Q: The target is a bacterial HIT domain-containing protein: MDCIFCKIASGEIKSSFVGENDWFVAFDDINPVAPTHVLVVPRKHMKSLEELAKYDTECMRSFFELVEQIVELKGIKTSGYRLIVNQGSDSGQEVEHLHFHVLGGRKLGRLG

The starting nanobody, numbered sequentially along its chain, is: EVQLVESGGGLVQAGGSLRLSCVASGIIVSRVRMAWYRQPPGNERDWVATIYSKHIYYADSVKGRFTVSRDNAKNTLYLQMNSLEPEDTATYYCWDNRNQIWGQGTLVTVSS

Modelled complex:
Amino acid sequence: MDCIFCKIASGEIKSSFVGENDWFVAFDDINPVAPTHVLVVPRKHMKSLEELAKYDTECMRSFFELVEQIVELKGIKTSGYRLIVNQGSDSGQEVEHLHFHVLGGRKLGRLG
Amino acid sequence: EVQLVESGGGLVQAGGSLRLSCVASGIIVSRVRMAWYRQPPGNERDWVATIYSKHIYYADSVKGRFTVSRDNAKNTLYLQMNSLEPEDTATYYCWDNRNQIWGQGTLVTVSS
Repeated sequence: MDCIFCKIASGEIKSSFVGENDWFVAFDDINPVAPTHVLVVPRKHMKSLEELAKYDTECMRSFFELVEQIVELKGIKTSGYRLIVNQGSDSGQEVEHLHFHVLGGRKLGRLG
Repeated sequence: EVQLVESGGGLVQAGGSLRLSCVASGIIVSRVRMAWYRQPPGNERDWVATIYSKHIYYADSVKGRFTVSRDNAKNTLYLQMNSLEPEDTATYYCWDNRNQIWGQGTLVTVSS
């Protein structure tokens, strides 16, 4: 599969991993928009929240546990963070492999 | 302090087999993302394989011929190389992604 996030998950492309578990990998965005900008990406190539929603509660729990690990490690648990998923062209999605952004470390801008 | 020591390299005929070892200290190999890379003479290091938990990935050039495994009791990562080809000639390195540490490498030479 010629997908940059698949290649990062496999290790073909080196990246700065922040954490991982059986379903997800987390790494720093190469072009961050905030002092903390971490991408949380399923290991499996899936394109949408609909695909992820078919997985069991253990997968869902592991996602949120990983987000908690990230915000604790990055020291933004108390100061605050934003979890974003961009799905579809109106959202500005540029990569079709499903991914979530964890942003923090400064006052964040307005929604929408 | 993290230290990785590769061994098992040597001269082997094309079609032969070889098993490389990477003995680790300062980490637990079953709990971190580990990888094998190789550096052919005069070339850059190429990714060979990655292992994290039950997830194992291989470069297309070695898939089906190379197998990564580990022995948790010995804290050792292995690379079993079968059906070796002259193009597999390289110095092989193990890599600890968490600490960004390389081993010293072990040379594999495959003669025709």

All structures and binding effects here are predicted by computation rather than measured in a laboratory.

What happens when the binder's CDR2 loop takes two changes, tyrosine 52 to arginine and histidine 55 to lysine?

A: The pair is predicted to weaken binding greatly. In the starting design, Tyr52 hydrogen-bonds to the target's Glu20 backbone and lies against Glu20, Asn21 and Arg43. The binder's His55 bonds to the target's Asp22 backbone and rests against Asp22 and Arg43. The variant cannot be placed reliably, perhaps because Arg43 repels the new positive charges. The starting design remains the template, the design that further changes build on.

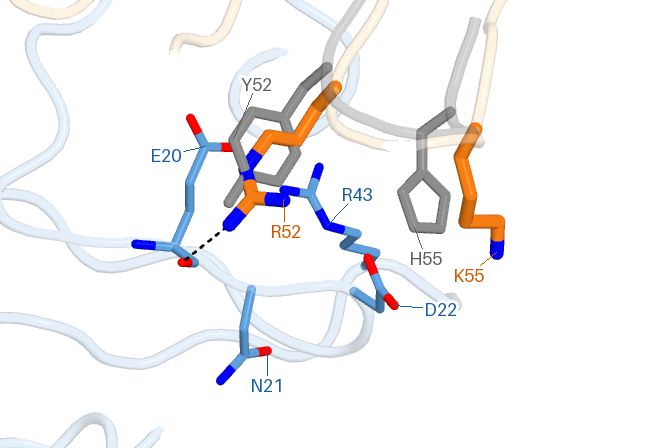
Tyrosine 52 to arginine and histidine 55 to lysine, with old side chains in gray, new ones in orange, and target Glu20, Asn21, Asp22 and Arg43 in blue. Throughout, dashed lines are the polar contacts of just the one model drawn; the text counts only contacts that most of the models share.

Q: What about asparagine 97 to arginine, in CDR3?

A: Computed binding goes down sharply, so the change is dropped. Asn97 only grazes the target's Ser15 and Phe17. A long, charged arginine may not fit there, though no dependable structure shows this.

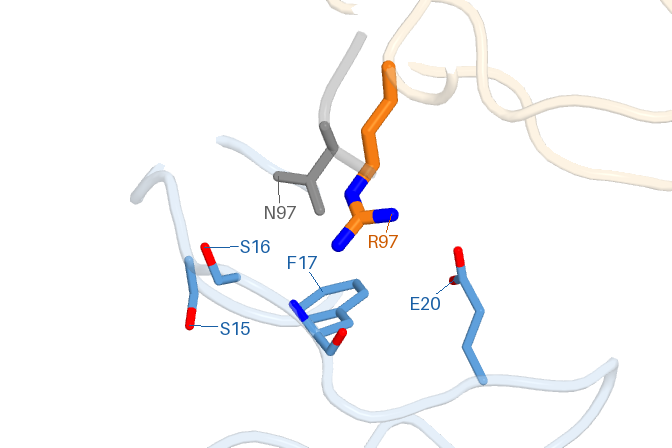
Asparagine 97 to arginine, with target Ser15, Ser16, Phe17 and Glu20.

Q: And histidine 55 to tyrosine?

A: It is predicted to be very harmful, and the template stays. Histidine's compact ring fits against target Asp22 and Arg43, whereas the variant has no clear binding position. The larger ring may disturb the hydrogen bond to Asp22's backbone.

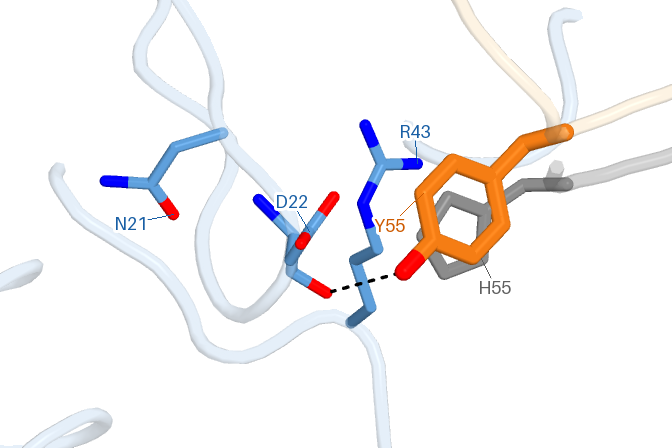
Histidine 55 to tyrosine, with target Asn21, Asp22 and Arg43.

Q: How does tyrosine 52 to phenylalanine fare with isoleucine 56 to proline, both in CDR2?

A: This step is predicted to destabilize the complex severely and is discarded. Phenylalanine lacks the hydroxyl that tyrosine can offer the target's Glu20 backbone. The binder's Ile56 has no steady target contact, but proline restricts the backbone and could distort the loop. The new contacts are uncertain, and this step cannot separate the two effects.

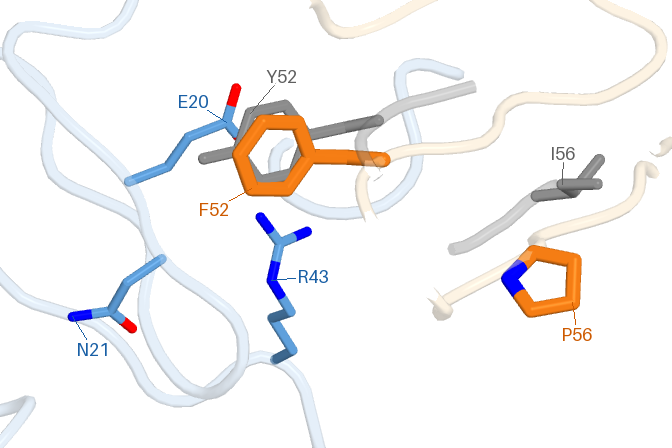
Tyrosine 52 to phenylalanine and isoleucine 56 to proline, with target Glu20, Asn21 and Arg43.

Q: What does threonine 50 to methionine do in CDR2?

A: It is predicted to weaken binding greatly, so threonine stays. Thr50 sits against target Ser10 and hydrogen-bonds to its backbone. Methionine is longer and has no hydroxyl, which may explain why the variant finds no convincing fit.

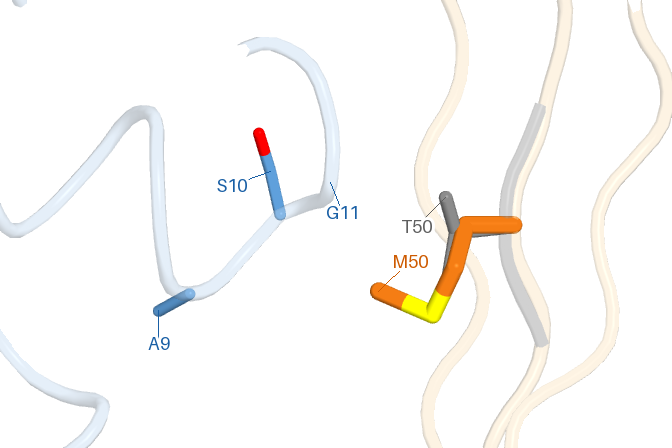
Threonine 50 to methionine, overlaid on the template's pose, with target Ala9, Ser10 and Gly11.

Q: And serine 53 to arginine, in the same loop?

A: Computed binding goes up. Ser53 hydrogen-bonds to target Asp22, while Arg53 forms a salt bridge with it. Adding charge attraction to that acidic side chain is the likely reason for the gain. The design with Arg53 becomes the template.

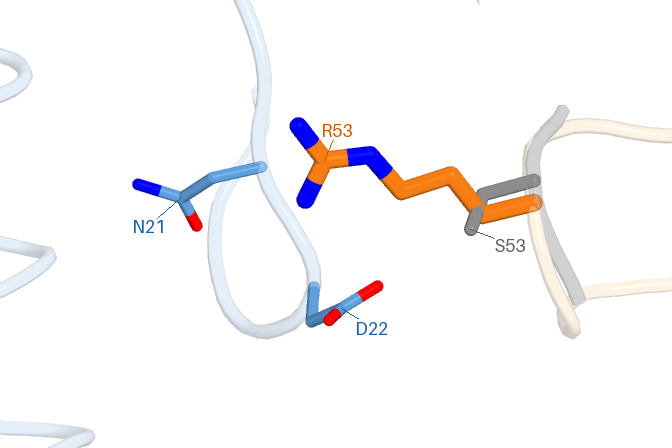
Serine 53 to arginine, with target Asn21 and Asp22.

Q: On that template, what comes of tyrosine 52 to phenylalanine plus asparagine 97 to glutamine?

A: Together they are predicted to strengthen binding, and both join the template. Phe52 gives up the hydrogen bond to the target's Glu20 backbone but still lies against Glu20, Asn21 and Arg43. Binder Asn97, which in the Arg53 design bonds to the target's Ser15 backbone, gives way to a glutamine resting against target Phe17.

Better packing may outweigh the lost bonds, but neither change can be credited alone. Since phenylalanine is tolerated here, proline looks the likelier culprit in the earlier pairing, although the templates differ.

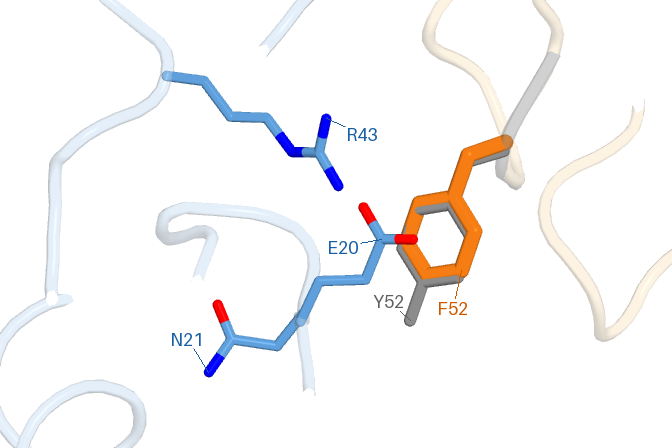
Tyrosine 52 to phenylalanine, with target Glu20, Asn21 and Arg43.

Q: What about arginine 33 to threonine, in CDR1, with glutamine 97 to isoleucine?

A: The pair is predicted to be very harmful and is not kept. Arg33 forms a salt bridge with target Glu20, hydrogen-bonds to the Ala9 backbone and leans on Phe17, despite lying near the target's positive Arg43. Threonine has neither its reach nor its charge, and branched isoleucine may meet Phe17 less well than glutamine does. Without a reliable structure, either could be responsible.

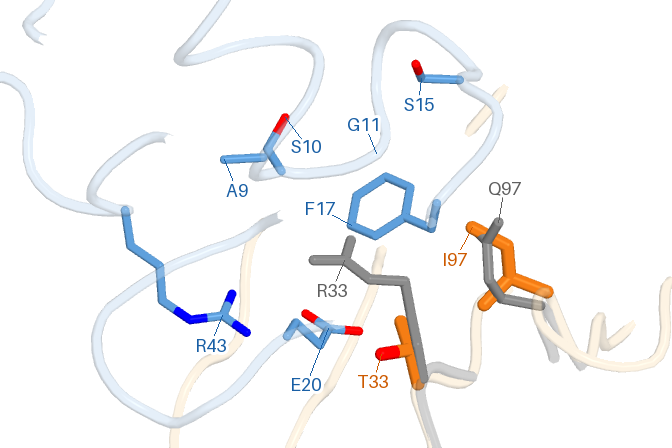
Arginine 33 to threonine and glutamine 97 to isoleucine, overlaid on the template's pose, with target Ala9, Ser15, Phe17, Glu20 and Arg43.

Q: And glutamine 97 to leucine alone?

A: Computed binding falls steeply, and Gln97 stays. Leucine might seem a natural partner for target Phe17, yet the variant has no well-defined placement. Glutamine's contact with that ring does not explain the preference.

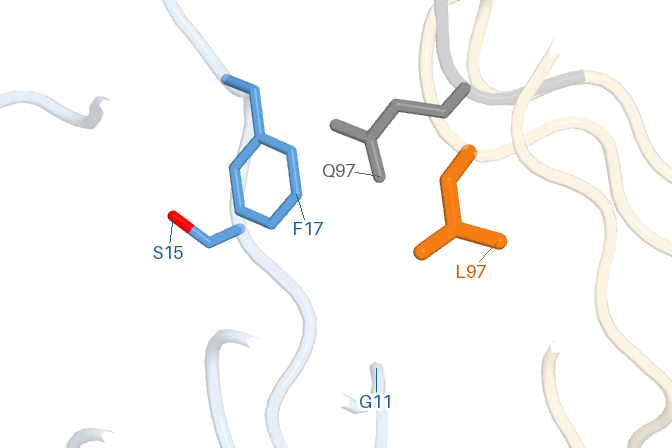
Glutamine 97 to leucine, with target Gly11, Ser15 and Phe17.

Q: How does histidine 55 to serine turn out?

A: It is predicted to destabilize the complex greatly, leaving the template as it is. His55 now hydrogen-bonds to both the backbone and side chain of target Asp22, while touching Arg43. The variant's contacts are uncertain, but serine is probably too short to do all this.

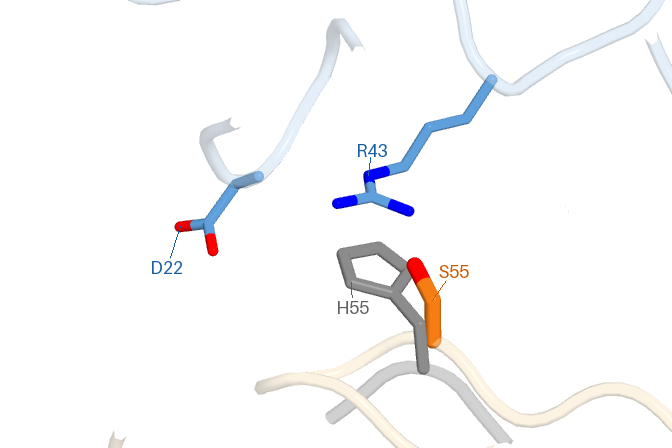
Histidine 55 to serine, with target Asp22 and Arg43.

Q: What follows from arginine 53 to lysine with glutamine 97 to valine?

A: Computed binding goes down a long way, so neither is kept. Lys53 only brushes target Asp22, where arginine makes a salt bridge, and Val97 scarcely reaches target Phe17. Elsewhere, binder His55 loses its bond to Asp22's side chain and binder Trp95 loses contact with target Lys14, though binder Arg33 gains packing against target Glu20. Both replacements are shorter, so lost reach is a plausible cause.

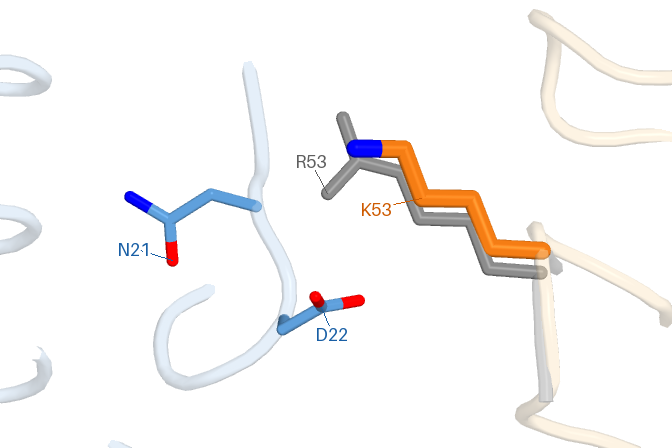
Arginine 53 to lysine, with target Asn21 and Asp22.

Q: And arginine 33 to leucine with phenylalanine 52 to tryptophan?

A: This step is predicted to weaken binding severely and is set aside. No trustworthy arrangement emerges. Leucine cannot replace arginine's salt bridge to target Glu20, and tryptophan may be too bulky for phenylalanine's place against target Glu20, Asn21 and Arg43.

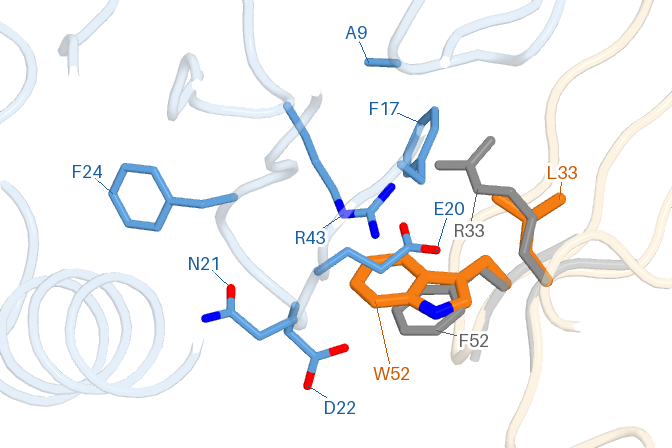
Arginine 33 to leucine and phenylalanine 52 to tryptophan, overlaid on the template's pose, with target Ala9, Phe17, Glu20, Asn21 and Arg43.

Q: What does phenylalanine 52 to methionine do?

A: It is predicted to be very harmful, so Phe52 remains. The variant cannot be positioned with confidence. A flexible chain may cover target Glu20, Asn21 and Arg43 less well than the flat ring that phenylalanine and tyrosine share.

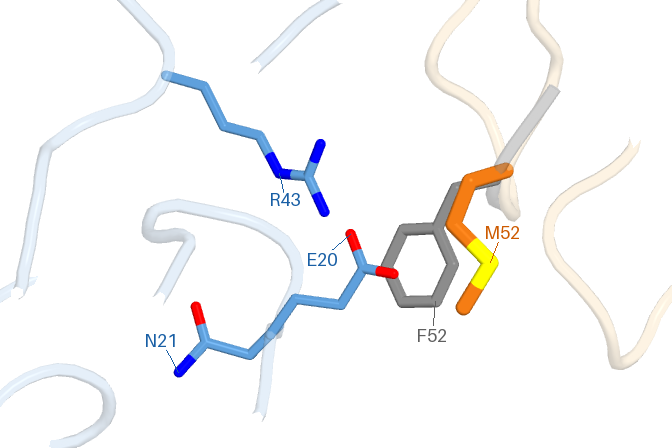
Phenylalanine 52 to methionine, with target Glu20, Asn21 and Arg43.

Q: What about phenylalanine 52 to tyrosine and arginine 53 to serine, the starting residues?

A: Computed binding goes down, though less drastically, and the template holds. Tyr52 regains its bond to the target's Glu20 backbone, but Ser53 makes a hydrogen bond to target Asp22 in place of the salt bridge. Binder His55 also loses its bond to Asp22's side chain. A looser hold on Asp22 is the likely cost, consistent with the earlier change at position 53 alone.

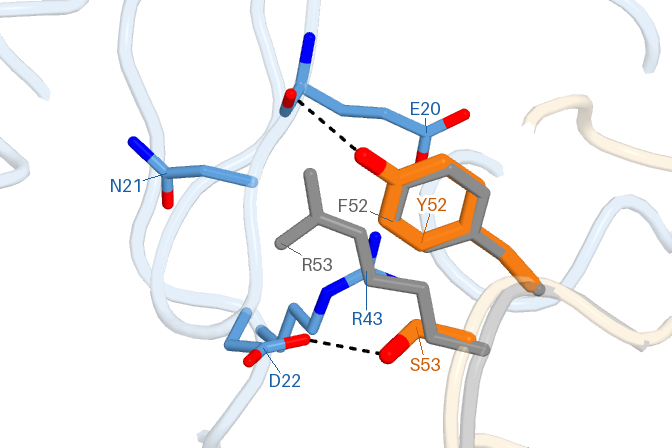
Phenylalanine 52 to tyrosine and arginine 53 to serine, with target Glu20, Asn21, Asp22 and Arg43.

Q: How does arginine 33 to asparagine fare?

A: The change is predicted to destabilize the complex greatly and is dropped. The variant has no settled placement, presumably because short, neutral asparagine cannot span target Ala9, Phe17 and Glu20 or form the salt bridge. Here, replacing Arg33 is enough by itself for a large predicted loss.

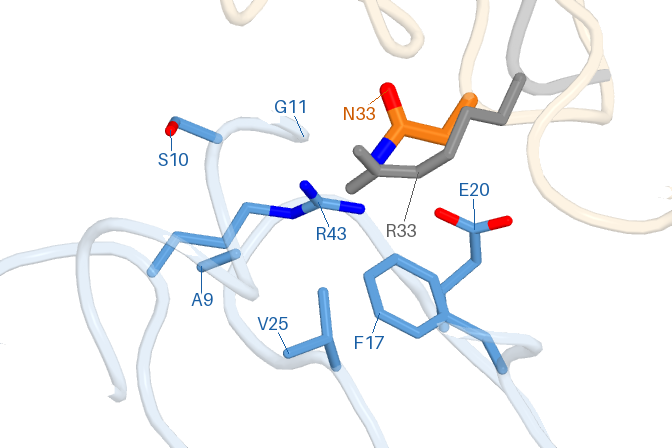
Arginine 33 to asparagine, with target Ala9, Phe17, Glu20 and Arg43.

Q: And arginine 33 to isoleucine with histidine 55 to lysine?

A: They are predicted to weaken binding greatly, so the template is unchanged. Isoleucine removes the charge that pairs with target Glu20, and lysine probably cannot reproduce histidine's bonds to target Asp22. The modelled complex is too uncertain to show what replaces them.

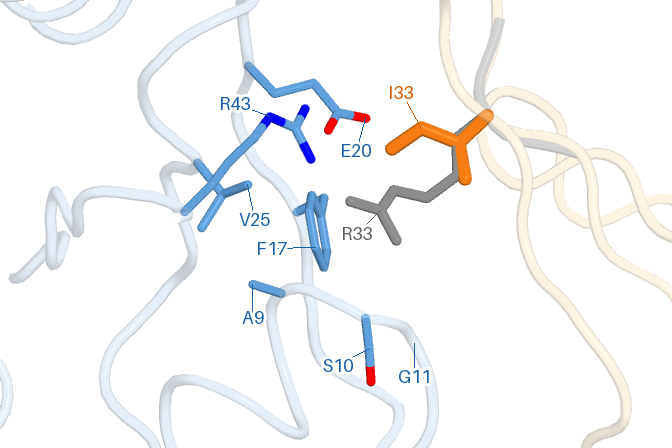
Arginine 33 to isoleucine, overlaid on the template's pose, with target Ala9, Phe17, Glu20 and Arg43.

Q: What happens with histidine 55 to proline?

A: Computed binding drops sharply, and His55 stays. Proline cannot donate hydrogen bonds to target Asp22 and may also bend CDR2, although there is no reliable structure to confirm it.

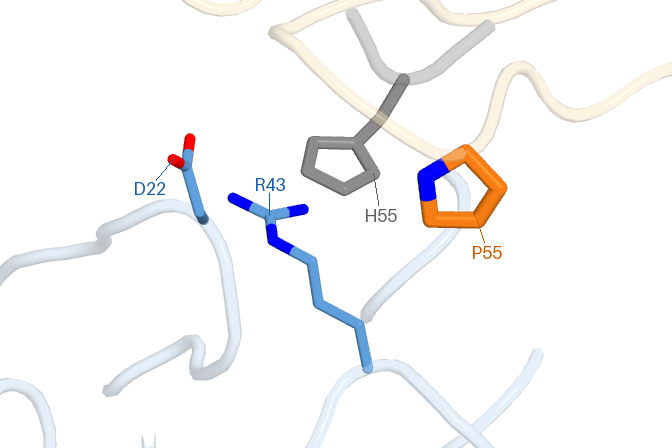
Histidine 55 to proline, with target Asp22 and Arg43.

Q: And threonine 50 to histidine with glutamine 97 to tryptophan?

A: The pair is predicted to be very harmful and is not adopted. Rings replace the threonine bonded to the target's Ser10 backbone and the glutamine beside target Phe17. No clear binding position results, possibly from crowding at either site.

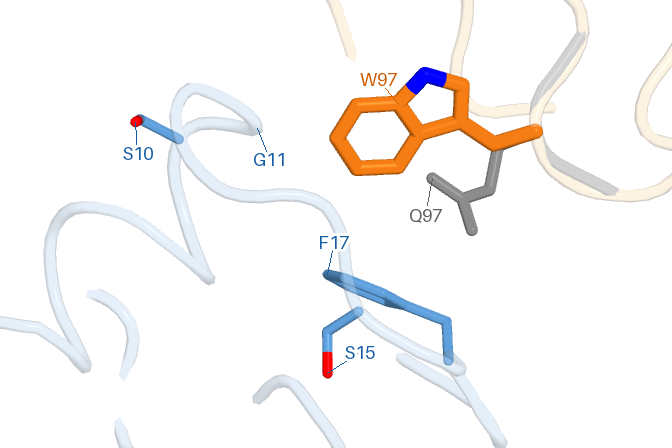
Glutamine 97 to tryptophan, overlaid on the template's pose, with target Ser10, Gly11, Ser15 and Phe17.

Q: Which design comes out best overall?

A: It is the one carrying tyrosine 52 to phenylalanine, serine 53 to arginine and asparagine 97 to glutamine. It is predicted to bind far better than the start, with moderate confidence in the modelled interface.

Its sequence is: EVQLVESGGGLVQAGGSLRLSCVASGIIVSRVRMAWYRQPPGNERDWVATIFRKHIYYADSVKGRFTVSRDNAKNTLYLQMNSLEPEDTATYYCWDQRNQIWGQGTLVTVSS

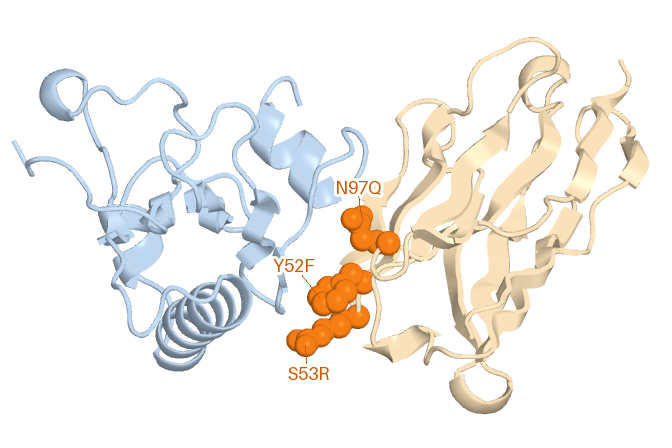
The whole final complex, with the target in pale blue, the binder in pale orange and the side chains that differ from the start as orange spheres.

Q: What does this target want from a binder?

A: The predictions favor arginines facing its acidic residues: binder Arg33 for target Glu20, and binder Arg53 for target Asp22. They also favor histidine at 55 to hydrogen-bond with Asp22, a phenylalanine-sized aromatic ring at 52, small polar threonine at 50 beside target Ser10, and glutamine at 97 against target Phe17.

Other binder residues contribute contacts but are never varied. Trp47 covers target Ser10, Gly11 and Glu12, Tyr37 and Trp95 meet target Lys14, and Tyr57 touches target Ser10 and bonds to Arg43.

The predictions argue against replacing Arg33 or His55, against methionine at 50 or 52, and against arginine or leucine at 97. Lysine at 53, proline at 56 and tryptophan at 52 or 97 are also suspect, though each appears only alongside another change.